The target is an FeS cluster biogenesis domain-containing protein from Erysipelotrichaceae, or possibly one domain of it. The site combines a short helical stretch with neighbouring loops, and the binder is an 80-residue minibinder.

Target sequence: MELIIAKDALSKMKKLLPMQHDFLLHLDDGQGIDFHEHVSCSVNLHFRLLEVKDHHMHPAYDVRIESTIGPVYVKSYSVMYLDPINYIRLGGYGEFQLAGKYAGNIDANLSVTLYE

Starting binder: SSSDPARIRVEKRREGDEPYYEITVSYGDSTLVGRFYFESDDEEAEFYRAKHRAFELAREFRRAIGRDTAPFDLELERFN

Predicted complex (target, then binder):
């Protein structure tokens, strides 16, 4: 399973994050890191790309996927919502989007944050 | 308020020489069955296309019966 980050999305990401540590692709499903937000009852998934100091501090993210920025770690349950090849790209308003080769948009408003 | 996941079964079948995925979406005593015929020779693409369609149907089904609680109490089973 792969995550390809578009050139323009990567440029924006480098302006927002240190890009020095490990990365998690987190699904807001109520497991793992708690962002104190309501789990959505809508049909839309919400994902976050997180930079963390060390992925070993987050053992729920036990699946490694290869990406443009190196390894990205996901929770095993999240895998069923992803495609064999996935993308991070910018939308028409410059927002991050998570997309799949077969799904199209998986999350039209992907959060990209540093998690200390 | 449901405690049971929606169950999605994806099974490769044939009608004569025509391959398709049979999608079964079950919740409690209710079941939806669909057939998704291949549009290409790429079986991997057809499986993921059928899977994503099945997830859409499962969410719409749960919404229609008033059980749109968590986005994804889903169990997926693939049979070849």
């Amino acid at each position: 399973m792969e995550l390809i980050i578009a050139k323009d999305a990567l440029s924006k990401m480098k302006k927002l994050l240190p890009m020095q540590h490990d990365f998690l692709l987190h699904l807001d499903d109520g497991q793992g890191i708690d962002f104190h937000e309501h789990v959505s009852c809508s049909v839309n998934l919400h994902f976050r790309l997180l930079e963390v100091k060390d992925h070993h501090m987050h053992p729920a993210y036990d699946v490694r996927i290869e990406s443009t920025i190196g390894p990205v770690y996901v929770k095993s349950y999240s895998v069923m919502y992803l495609d064999p090849i996935n993308y991070i790209r910018l939308g028409g308003y410059g927002e991050f989007q998570l997309a799949g080769k077969y799904a199209g948009n998986i999350d039209a408003n992907l959060s990209v944050t540093l998690y200390e | 308020s449901s405690s049971d996941p929606a169950r999605i079964r994806v099974e490769k079948r044939r009608e004569g020489d025509e391959p398709y995925y049979e999608i079964t979406v079950s919740y409690g005593d209710s079941t939806l069955v669909g057939r998704f015929y291949f549009e290409s020779d790429d079986e991997e693409a057809e499986f993921y296309r059928a899977k994503h369609r099945a997830f859409e149907l499962a969410r719409e089904f749960r919404r229609a019966i008033g059980r749109d609680t968590a986005p994804f109490d889903l169990e997926l089973e693939r049979f070849n």

The structures and binding effects described here may be plausible, but all are computed and none is measured.

At the start, the binder's helix runs across the site, with A45, Y48 and H52 against target Y102, K51 and F55 near target M80, and R59 at target V43. Binder F72, on a strand, forms a backbone hydrogen bond with target Y77. Each round alters the best design so far and is compared with it.

Round 1 changes H to R at position 52 and E to L at position 60, both in the helix, and computed binding goes down. H52 hydrogen-bonds to target D83 and rests against Y102 and A103, while E60 only grazes target V43. The variant cannot be placed reliably. Arginine may be too long for the histidine's niche, though either change could be responsible.

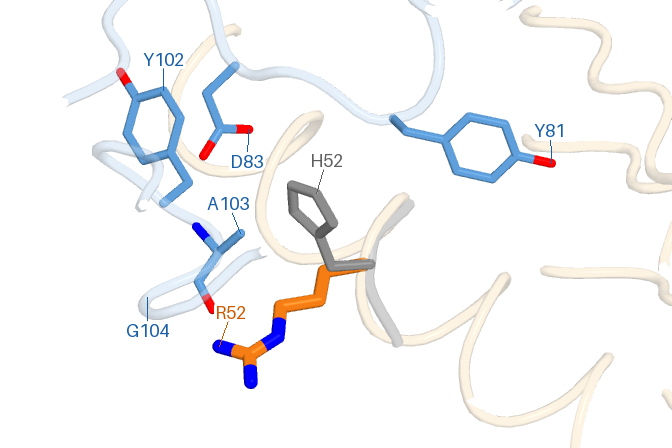
H to R at position 52 near target D83, Y102 and A103, overlaid on the earlier pose, with the old side chain gray, the new one orange and target residues blue. These views use one predicted model apiece and draw its polar contacts as dashes; some don't hold up in repeat predictions, and the text doesn't count them.

Round 2 changes A to V at position 45 in the helix. Computed binding goes down. The alanine's methyl group lies against target Y102, and with valine the binding arrangement becomes uncertain. A branched side chain may fit poorly there, and valine also suits helices less well.

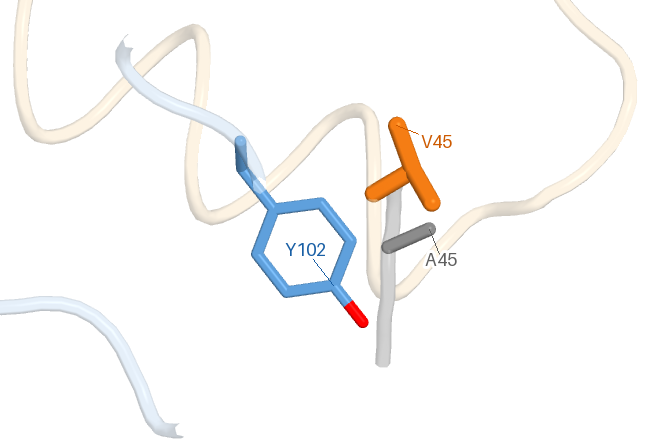
A to V at position 45 beside target Y102.

Round 3 pairs A to E at position 45 with D to K at position 68, and computed binding holds about level. Glutamate keeps the contact with target Y102, so position 45 can take something larger than alanine. Position 68, in a loop, makes no lasting contact with either charge. Neither change is kept.

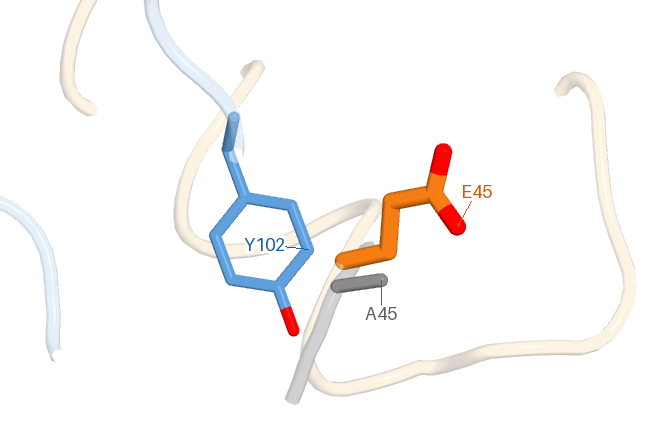
A to E at position 45 beside target Y102.

With H to Q at position 52 in round 4, computed binding goes down. No dependable pose emerges. Glutamine can hydrogen-bond but, like arginine, has no ring, which suggests that histidine's shape helps it reach target D83 while lying against Y102 and A103.

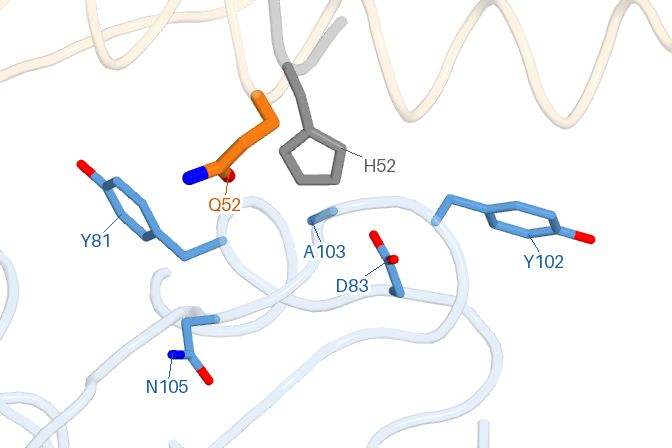
H to Q at position 52 among target D83, Y102 and A103.

Round 5 tries A to M at position 45, and computed binding goes down. As with valine, the binder's placement is uncertain. Size alone cannot explain this, since glutamate is tolerated. Perhaps larger nonpolar groups disturb the fit against target Y102, whereas a charged tip can turn toward water.

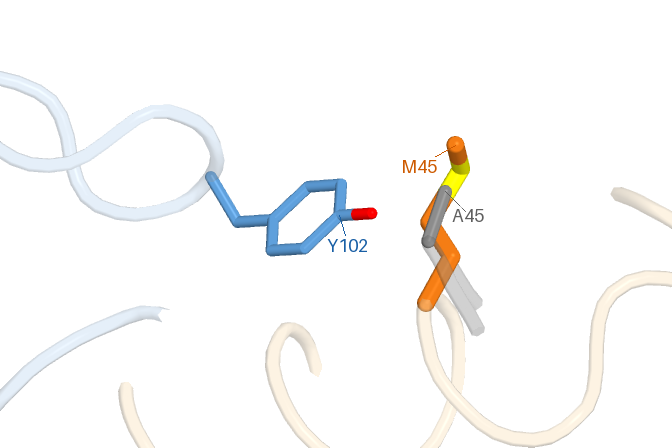
A to M at position 45 beside target Y102.

Round 6 combines T to A at loop position 69 with F to N at strand position 72. Computed binding is essentially unchanged. Position 69 goes from brushing target C41 to brushing S42. Position 72 gives up its contact with target L45 and its bond to Y77, but now bonds to the D29 backbone and touches D29 and Y77. Binder P71 also meets D29. This looks like an even trade, and the starting design stays.

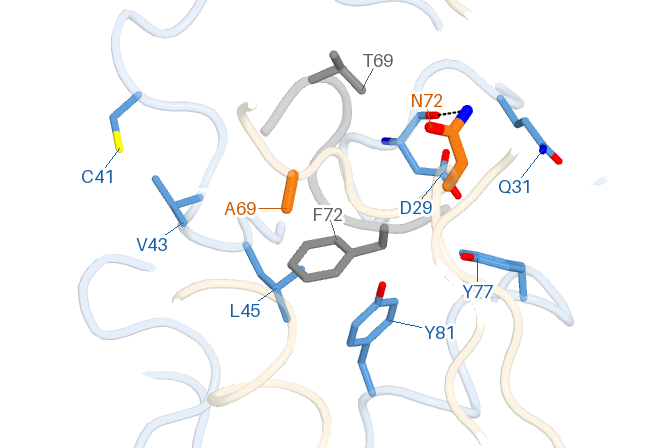
F to N at position 72 and T to A at position 69, with target D29, C41, L45 and Y77.

In round 7, R to K at position 49 comes with F to L at position 55, both in the helix, and computed binding goes up. Leucine covers target M80 and Y81 as phenylalanine does, so this nonpolar patch does not seem to require an aromatic partner. K49 newly grazes target Y102. Binder H52 settles against target D83, R63 replaces R59 against target V43, and binder F72 leaves target L45. The gain cannot be assigned to either change, and both carry forward.

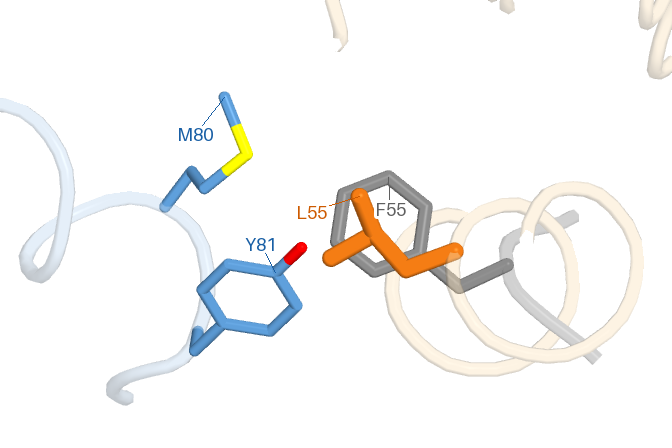
F to L at position 55 against target M80 and Y81.

Round 8 changes K to L at position 51 in the helix, and computed binding goes down sharply. The lysine donates hydrogen bonds to the backbone of target M80 and L82, and the leucine variant has no trustworthy pose. Backbone carbonyls at the end of a helical stretch suit a positive amine, and leucine probably leaves them without a partner.

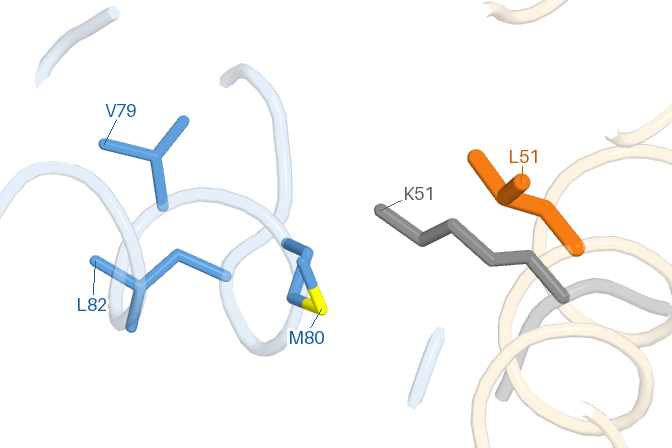
K to L at position 51 near target V79, M80 and L82.

After R to A at position 63 in round 9, computed binding goes up. The arginine presses on target V43, whereas alanine hardly reaches it, and binder R59 and E60 now lie against that valine instead. Trimming the long side chain plausibly lets this part of the helix sit closer. The alanine is kept.

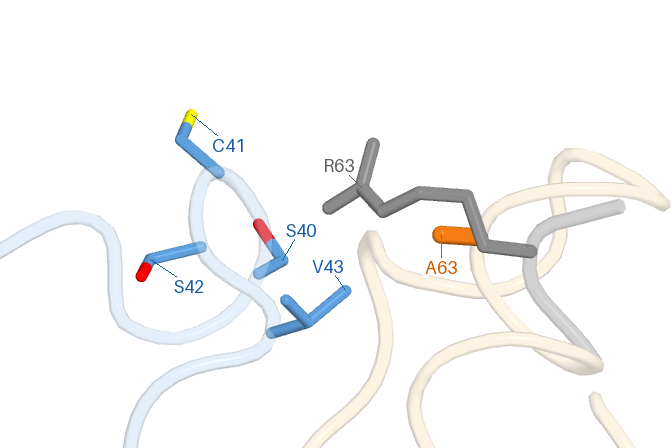
R to A at position 63 beside target V43 and the loop residues preceding it.

Round 10 makes K to I at position 49 and P to R at loop position 71. Computed binding goes up. Proline touches target G30, while arginine forms a salt bridge with target D29 and lies along Q31 and Y77. Position 49 still just skims target Y102. The binder shifts, so that its E44 pairs with target K101, its E44 and H52 meet Y102, and its L74 loses a backbone bond to target Y77. The new charge pairs are a likely explanation, but neither change is isolated. Both are kept.

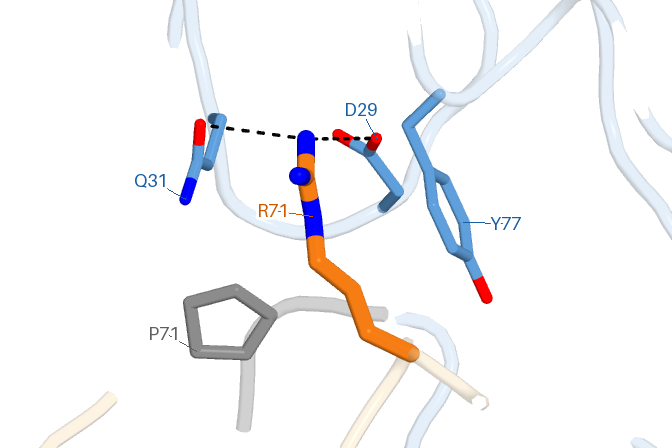
P to R at position 71 with target D29, Q31 and Y77, the old binder overlaid on the new pose.

Round 11 brings I to K at position 49 and R to L at loop position 67, and computed binding goes down. Position 49 stays in light contact with target Y102, and position 67 slips from the edge of target S40 to C41. The clearer losses are indirect: binder E44's salt bridge with target K101 and binder H52's contact with Y102. Isoleucine may help hold that arrangement, but position 67 could matter too.

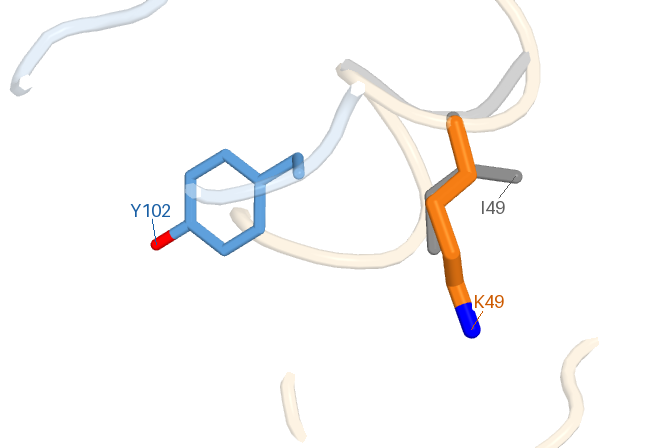
I to K at position 49 near target Y102.

Round 12 changes E to R at helix position 44 and R to K at position 67. Computed binding goes down. Glutamate pairs with target K101 and both bonds to and leans on Y102, while arginine only touches P84. Position 67 loses its faint contact with target S40, and binder A70 leaves target D29. Putting a positive charge near K101 is the likelier cause, though it is not tested alone.

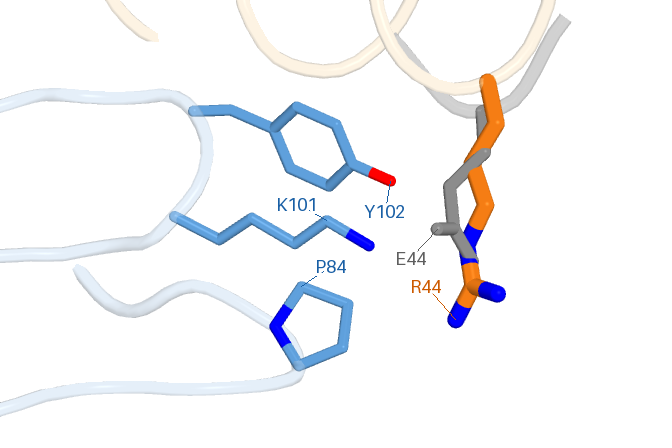
E to R at position 44 with target P84, K101 and Y102.

Round 13 applies A to E at position 45 and D to K at position 68 to the newer design, and computed binding stays about the same. Position 45 still meets target Y102, K68 lies more fully against target S40, and binder A70 loses target D29. Neither change is adopted.

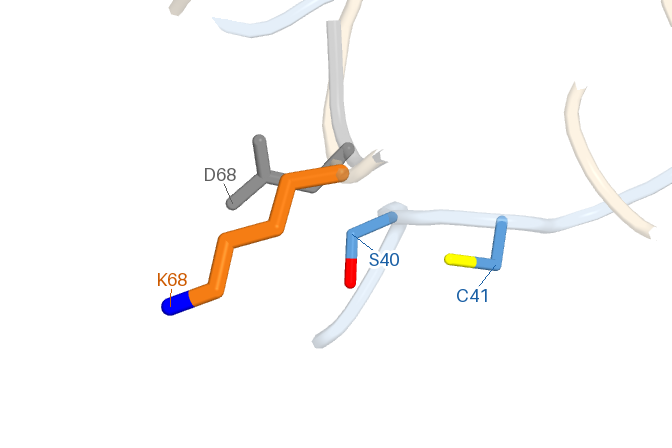
D to K at position 68 near target S40 and C41.

With E to D at position 60 and A to I at position 63 in round 14, computed binding goes down. The shorter aspartate no longer reaches target V43, and isoleucine moves against it. Binder R59 loses target L45 and A70 loses D29, while E44 gains P84. This fits the idea that bulk at position 63 holds the helix away, although the shortened acid may contribute.

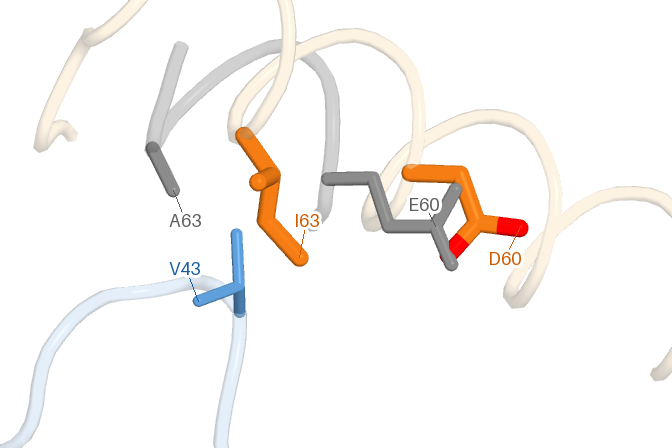
A to I at position 63 and E to D at position 60 beside target V43.

Round 15 tests D to K at position 68 alone, and computed binding shows no real change. The aspartate skims target S40 and the lysine rests on C41, so this loop position seems indifferent to charge. Aspartate stays.

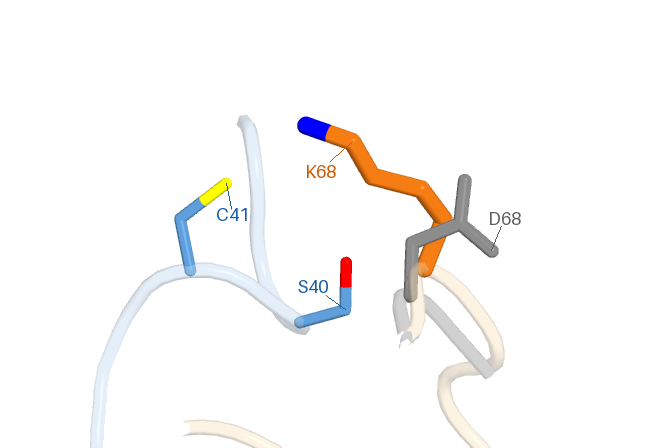
D to K at position 68 near target S40 and C41.

Round 16 changes A to V at position 6 and D to A at position 73, both on strands, and computed binding goes up. Neither position contacts the target steadily, before or after. Binder F72 now lies on target M80 and Y81, while binder L74 leaves M80 and A70 leaves target D29. A small resettling of the strands is possible, but the contacts do not explain the gain. Both changes are kept.

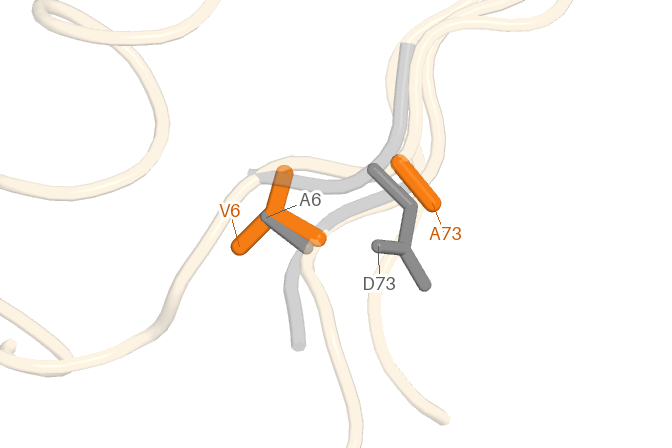
A to V at position 6 and D to A at position 73, with no target residue close enough to draw.

This design is the best overall, with a confidently modelled interface and computed binding far above the start. It carries V6, I49, L55, A63, R71 and A73.

Final binder: SSSDPVRIRVEKRREGDEPYYEITVSYGDSTLVGRFYFESDDEEAEFYIAKHRALELAREFRAAIGRDTARFALELERFN

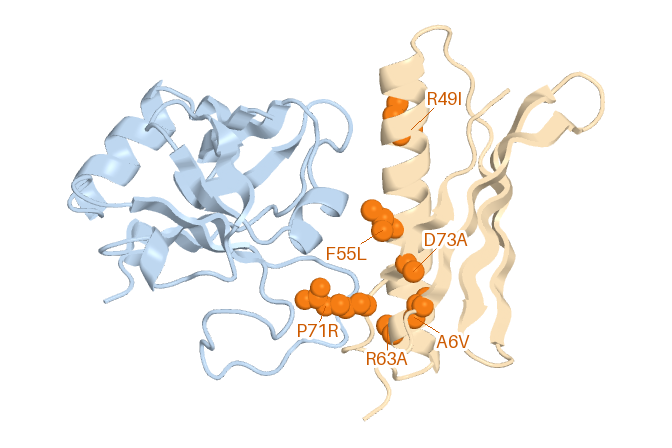
The whole final complex, with the target pale blue, the binder pale orange and side chains that differ from the start as orange spheres.

The predictions favor a binder whose helix offers K51 to the target's backbone at M80 and H52 to target D83, with A45, Y48 and I49 gathered around target Y102. Nonpolar L55 and F72 cover target M80 and Y81, and F72 also bonds to Y77 through its backbone. Opposite charges flank this centre, with binder E44 facing target K101 and binder R71 facing target D29. Near target V43, the predictions favor a small residue at position 63, leaving room for R59 and E60, while position 68 accepts either charge.

They disfavor leucine at position 51 most strongly, and also glutamine at 52 and valine or methionine at 45. Arginine at 44 or 52 and isoleucine at 63 look worth avoiding too, though each is tried only alongside another change.